# A nanobody against an IS66 Orf2 like protein

Let's begin with a tryptophan. It sits in a loop of our target, an IS66 Orf2 like protein from Planctomycetia, beside strands rich in hydrophobic side chains. The structures and changes in binding we discuss are all predicted, and none is measured.

Here is the target: MIALTGSLRVFVCTQPADMRRSFDGLCGMAQNLMKQDPLSGHLFLFRNRNRDRLKILYWNNDGLVIWYKRLEQGTWQVPWRAPHFLIQML

And here is the starting nanobody: QVQLVESGGGLVRTGGSLRLSCAASGSISDVSLTKWYRQAPGLQREWIATILFDGRTHYASSVEGRFTGSRENEETVYLYLNNLEPEDTAVYYCEVIDLFRLASYWGQGTQVTVSS

Co-folded model of the target and the binder:
Amino acid sequence: MIALTGSLRVFVCTQPADMRRSFDGLCGMAQNLMKQDPLSGHLFLFRNRNRDRLKILYWNNDGLVIWYKRLEQGTWQVPWRAPHFLIQML
Amino acid sequence: QVQLVESGGGLVRTGGSLRLSCAASGSISDVSLTKWYRQAPGLQREWIATILFDGRTHYASSVEGRFTGSRENEETVYLYLNNLEPEDTAVYYCEVIDLFRLASYWGQGTQVTVSS
Repeated sequence: MIALTGSLRVFVCTQPADMRRSFDGLCGMAQNLMKQDPLSGHLFLFRNRNRDRLKILYWNNDGLVIWYKRLEQGTWQVPWRAPHFLIQML
Repeated sequence: QVQLVESGGGLVRTGGSLRLSCAASGSISDVSLTKWYRQAPGLQREWIATILFDGRTHYASSVEGRFTGSRENEETVYLYLNNLEPEDTAVYYCEVIDLFRLASYWGQGTQVTVSS
């Protein structure tokens, strides 16, 4: 969990997410698996099993946003022992 | 391997202004954010500002209205310090969080000293 401000955080889902999920599906994961409010303004990060796809779900004042990237080569790097924030599990 | 360098600190009189910069020596993803902190001698490091990848900014109440953050590009962020007071004297640090790589980078800090 990475703090953005005093009240805002980055939550990284430790379980792979099906990238066919869109707004309602990812909101369900934030609510049910992470126990967080998807409308809070927090950033919610989801990756697929192969780690070549990343979605970030967040509320941006008046709507939900999904930022979505597919790597065409390589995988999304997750440093196991990075300082302080990158191994924070929900 | 990314290194961050803060610069722009210095000695300034009360009421003065400075522009701090946080510059990365390597590639930072387009989903990154920059946090600014400061640490006065003998005190804990204090969060003061966050600049999000979508342009939103957030400030601690102690600096809101006086400090303004702006993102120049993925590798460079500025923090404008206006109407400085002696209580703003501290070492200022930037932290860049790359959400794509899940990596955090820190600079070594830049000293800001505000004289009365």

We number each chain sequentially, without an antibody scheme. Our tryptophan is the target's W76, and the binder reaches it with F100 and L102 in CDR3. Substitutions always belong to the binder, and each trial is made from, and compared with, the best design so far.

## Trial 1: L33Y/R56T/H58N

In CDR1, L33 grazes the target's L43. In CDR2, R56 brushes target residues Y58 to N61, and H58 rests on the target's L8.

Together, these substitutions are expected to help, and we keep them. The nanobody shifts: Y33 covers the target's L8, V10 and L43, T56 meets N60, and N58 skims N61. Binder F53 also gains the target's I56 and W67. With so much moving, no single substitution gets the credit.

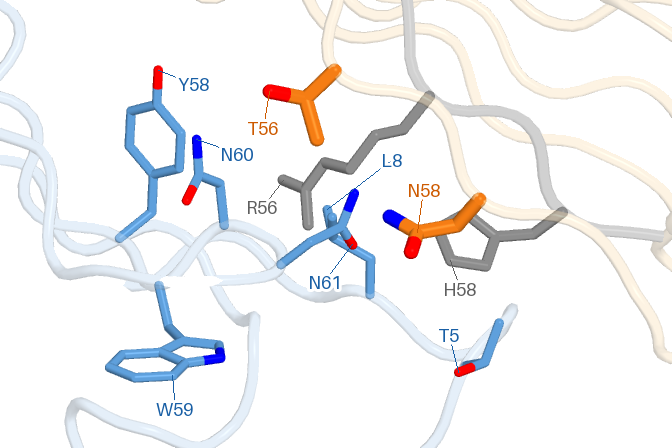
R56T/H58N near target L8, Y58, N60 and N61, with old side chains gray, new ones orange and target residues blue. Here and below, any dashes link polar atoms that lie close in one sampled model; the discussion ignores those that don't recur across predictions.

## Trial 2: T56R

T56 lies against the target's N60. Restoring arginine is expected to hurt. It adds a hydrogen bond to the target's W59 backbone, but binder L52 and D54 lose the target's Y58. The long side chain probably unsettles its neighbors, so threonine stays.

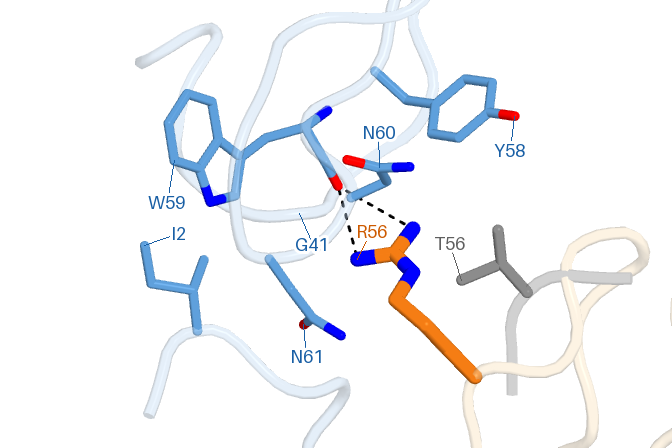
T56R beside target W59, N60 and N61.

## Trial 3: F100R

Now to CDR3, where F100 leans on the target's W76. We expect arginine to help, and it is carried forward. It keeps W76, reaches the target's L71 and hydrogen-bonds to the T75 backbone, while binder K35 gains a bond to the target's L8 backbone. Arginine plausibly suits this loop by pairing a long hydrocarbon stem with a polar tip.

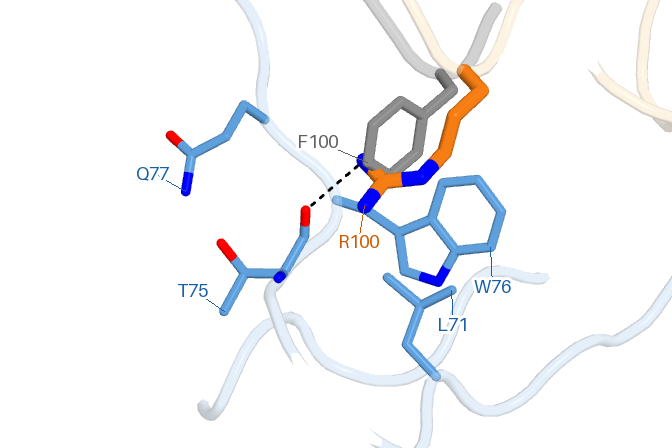
F100R with target L71, T75 and W76.

## Trial 4: V31I/T57N/R100F

V31 in CDR1 touches the target's W67 and W76, T57 in CDR2 grazes N61, and R100 holds the W76 loop. The combination is expected to hurt. I31 trades the target's W76 for I56, N57 has no lasting partner, and F100 cannot bond to T75. That missing bond fits the previous trial, though the other substitutions may share the blame.

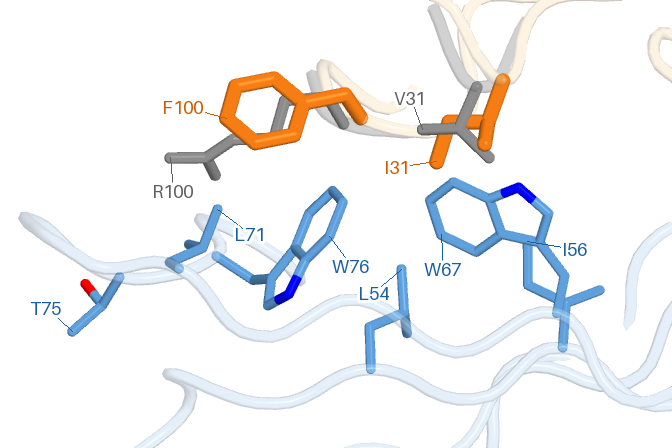
V31I/R100F among target I56, W67, T75 and W76.

## Trial 5: F53E

F53, in CDR2, sits on the target's strand residues I56, Y58 and W67. Glutamate here is expected to hurt badly. The complex can no longer be modelled reliably, presumably because a charge is a poor replacement for a ring on this greasy patch.

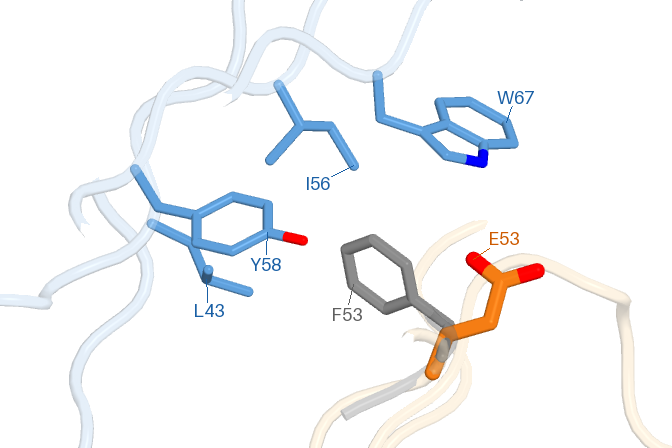
F53E at target I56, Y58 and W67.

## Trial 6: Y33F

Y33 spans the target's L8, V10 and L43. Removing its hydroxyl is expected to make little difference, and tyrosine stays. Phenylalanine reaches the same residues, suggesting that the hydroxyl contributes little.

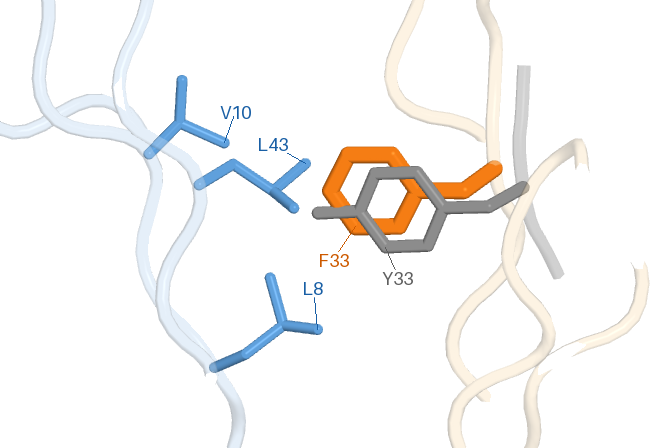
Y33F facing target L8, V10 and L43.

## Trial 7: L52W

L52, in CDR2, nestles against the target's Y58. With tryptophan, we expect binding to be hurt severely. No trustworthy arrangement of the complex emerges, so we can only infer that the double ring is too bulky.

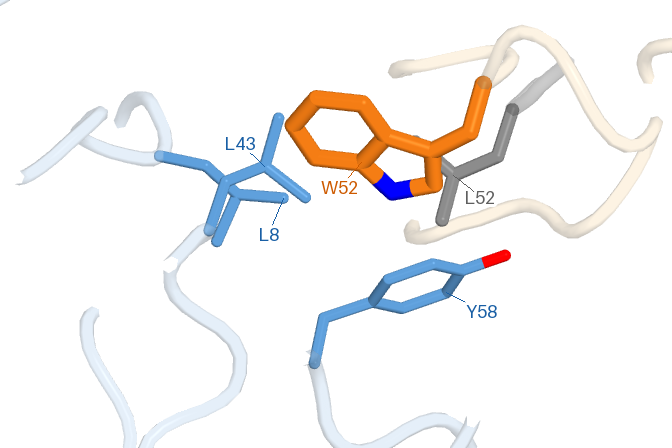
L52W near target L8, L43 and Y58.

## Trial 8: L52D

Take that same leucine beside the target's Y58, and try aspartate. This is also expected to hurt greatly, and the nanobody's placement again becomes uncertain. Read together, the two trials suggest a position that needs a nonpolar side chain of moderate size.

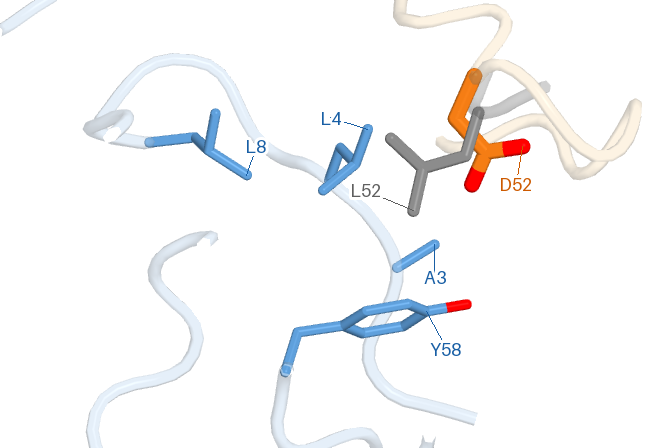
L52D near target L8 and Y58.

## Trial 9: Y33S

Back to Y33 and its target partners L8, V10 and L43. Serine is expected to hurt. It only just reaches L8, and binder V31 loses the target's W76. A small polar residue probably leaves too much hydrophobic surface uncovered.

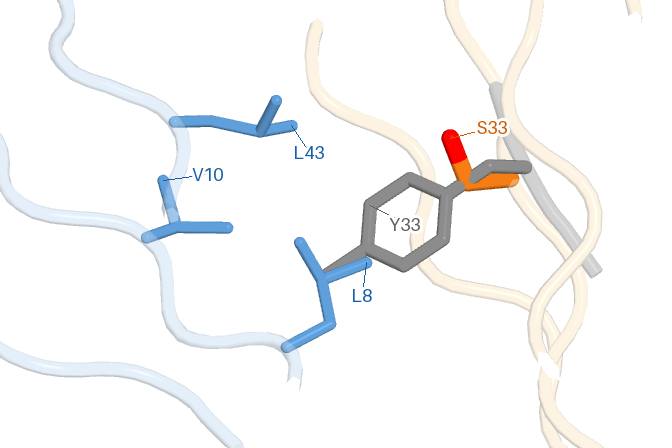
Y33S facing target L8, V10 and L43.

## Trial 10: L99F

In CDR3, L99 contacts the target's V10 and F85. The prediction is that phenylalanine hurts. It keeps V10 and swaps F85 for L43, while framework W47 loses the target's T5. Binder L52 gains contacts, however, so the cause is unclear.

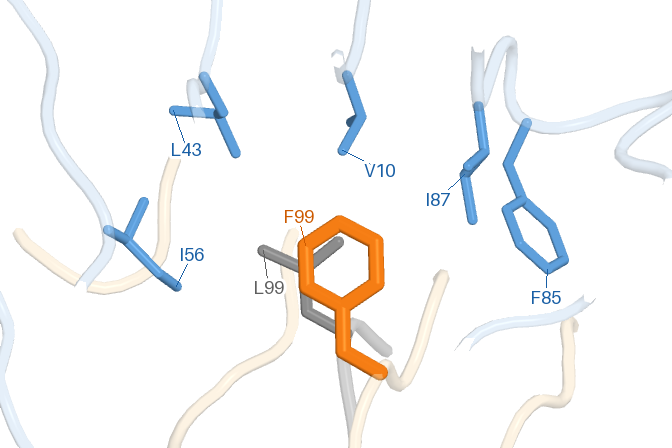
L99F among target V10, L43 and F85.

## Trial 11: V31L

V31 tucks against the target's W67 and W76. Leucine, just one carbon larger, is expected to hurt a great deal. It keeps both tryptophans and adds the target's I56, but binder R100 now lies near the target's positive K69, and binder E95 loses a hydrogen bond to the target's H84. Extra bulk may push the surrounding interface out of place.

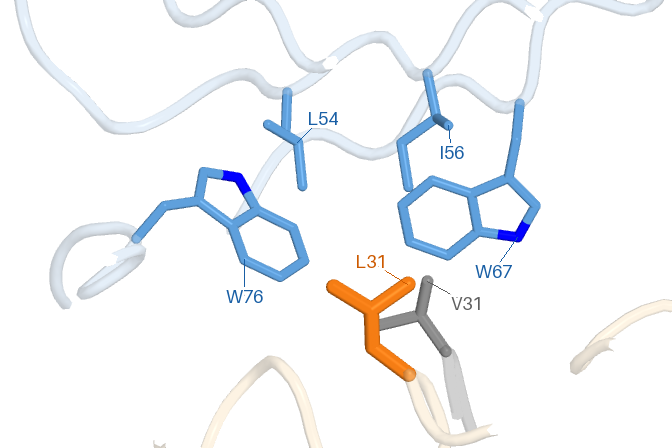
V31L with target I56, W67 and W76.

## Trial 12: A103L

A103, in CDR3, has only a glancing contact with the target's F85. Leucine is expected to leave binding about the same, so alanine stays. The longer side chain engages F85 no more closely, suggesting a peripheral position.

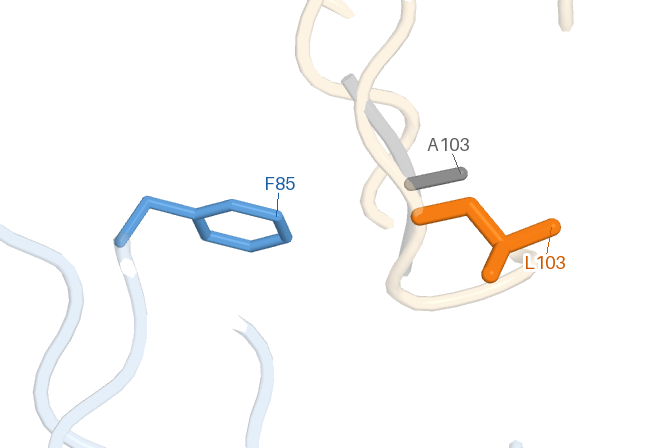
A103L near target F85.

## Trial 13: S104R

Next door, S104 rests against the target's F85. Here we expect arginine to hurt. It finds no stable partner, and the binder's W47 and E95 lose their holds on the target's T5 and H84. A small residue seems to fit this edge better.

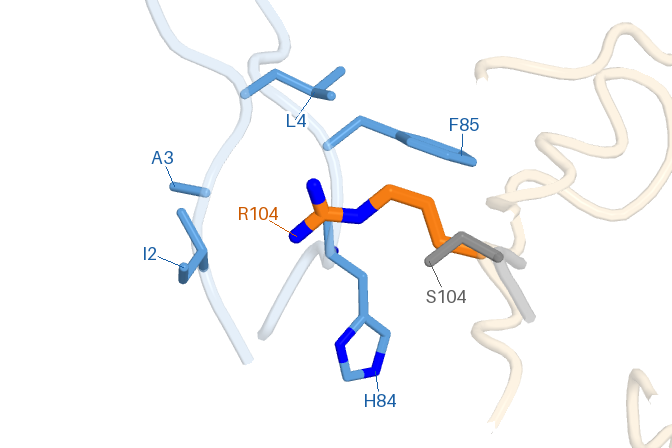
S104R near target H84 and F85.

## Trial 14: N58E/L99G/R100N

Binder N58 skims the target's N61, L99 meets V10 and F85, and R100 grips the W76 loop. Replacing all three is expected to hurt heavily, and it yields no dependable model of the complex. Shortening two CDR3 side chains is a plausible cause, but we cannot separate the effects.

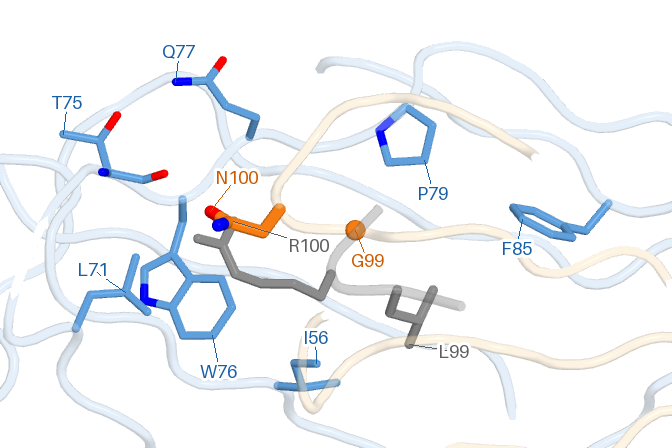
L99G/R100N near target L71, T75, W76 and F85.

## Trial 15: D30Q/T56S/N58Y

In CDR1, D30 forms a salt bridge with the target's K69. Binder T56 touches the target's N60, and N58 brushes N61.

This set is expected to hurt substantially. Q30 keeps only a hydrogen bond to K69, S56 loses steady contact, and the new tyrosine hardly reaches N60 and N61. Binder K35 also loses its bond to the target's L8 backbone. The missing charge pair may matter, but it is not tested alone.

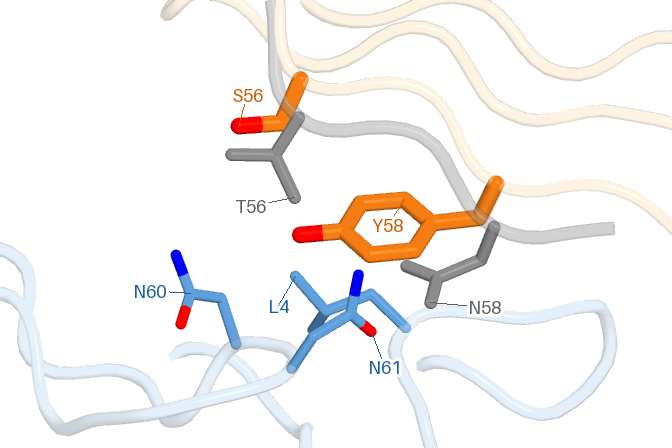
T56S/N58Y beside target N60 and N61.

## Trial 16: Y33L

Y33 still covers the target's L8, V10 and L43. Returning to the original leucine is expected to help, giving a new best design so far. L33 itself touches only L8, but binder T50 and L52 now close on that residue too. Perhaps leucine supplies the hydrophobic surface that serine lacks, while leaving its neighbors more room than a ring does.

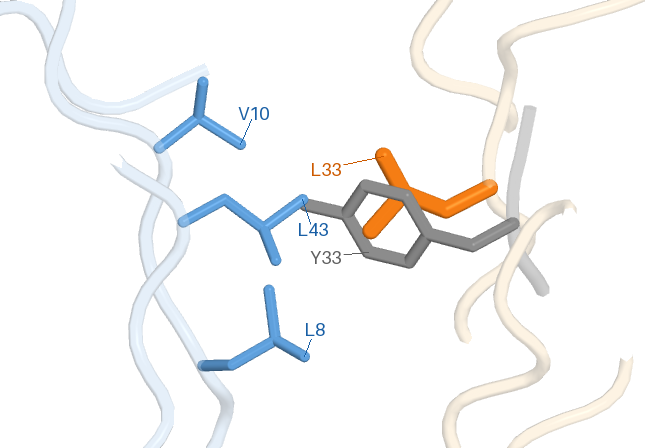
Y33L facing target L8, V10 and L43.

## Trial 17: K35S

K35, in CDR1, hydrogen-bonds to the target's S7 and the L8 backbone, and also lies along L8. Shortening it to serine is expected to hurt. S35 makes no lasting contact, and gains elsewhere apparently do not compensate. Lysine's reach probably matters for holding this loop.

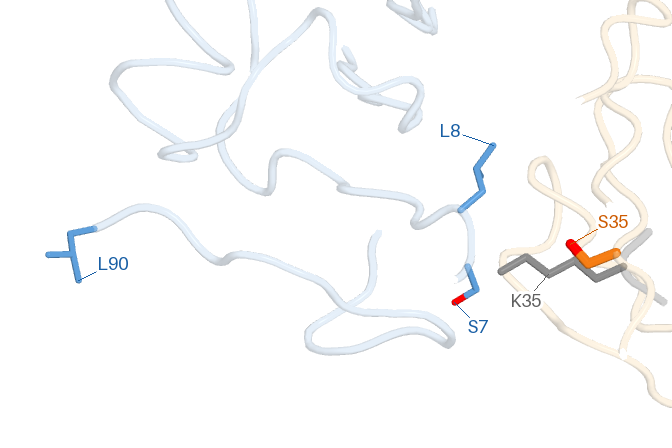
K35S near target S7 and L8.

## Trial 18: I97V

I97, in CDR3, touches the target's L90. We expect essentially no change from valine, and isoleucine stays. The shorter side chain loses that contact, which therefore seems to count for little.

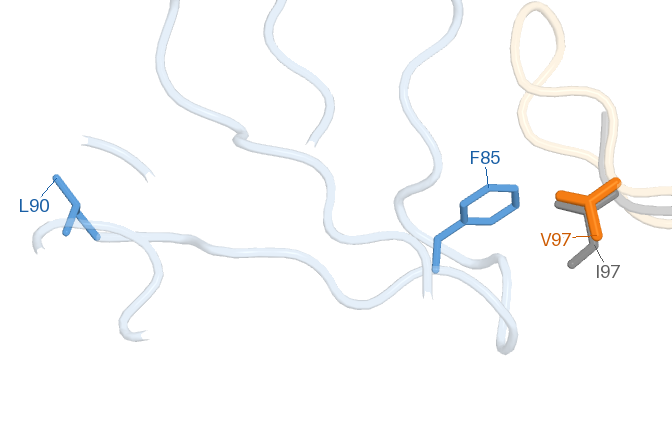
I97V near target F85 and L90.

## The final design

The best design overall comes from trial 16. With position 33 back at leucine, it differs from the start by R56T/H58N/F100R. Its interface is modelled with confidence, and it is predicted to bind far better than the starting nanobody.

Here is its sequence: QVQLVESGGGLVRTGGSLRLSCAASGSISDVSLTKWYRQAPGLQREWIATILFDGTTNYASSVEGRFTGSRENEETVYLYLNNLEPEDTAVYYCEVIDLRRLASYWGQGTQVTVSS

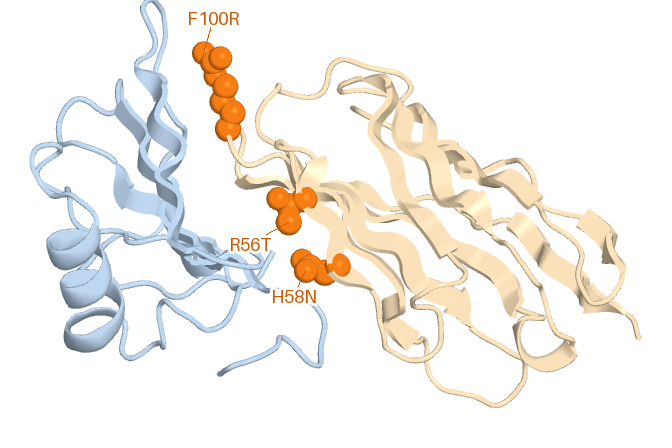
The final complex, with the target pale blue, the binder pale orange and side chains that differ from the start as orange spheres.

## What this target wants

The predictions favor closely fitted hydrophobic side chains over the strands. That means an aromatic F53 on the target's I56, Y58 and W67, a leucine at binder position 52 against Y58 and L8, and a small V31 against W67 and W76. Leucine is also preferred at binder position 33, on the target's L8, and at 99, on V10 and L45. Binder L102 covers the target's V12 and the Q77 to P79 stretch, though it is never varied.

At the loops, the predictions favor long side chains with polar tips. Binder K35 bonds to the target's S7 and L8. R100 lies on the target's L71 and W76, and in the final model its backbone bonds to that of Q77. Binder D30 pairs with the target's K69, although its individual value is untested.

As for what to avoid, the predictions argue against acidic residues at binder positions 52 and 53, serine at 33 and 35, arginine at 56 and 104, and extra bulk at 31, 52 and 99. A larger side chain can add a contact and still be expected to hurt, so always look at what happens to its neighbors.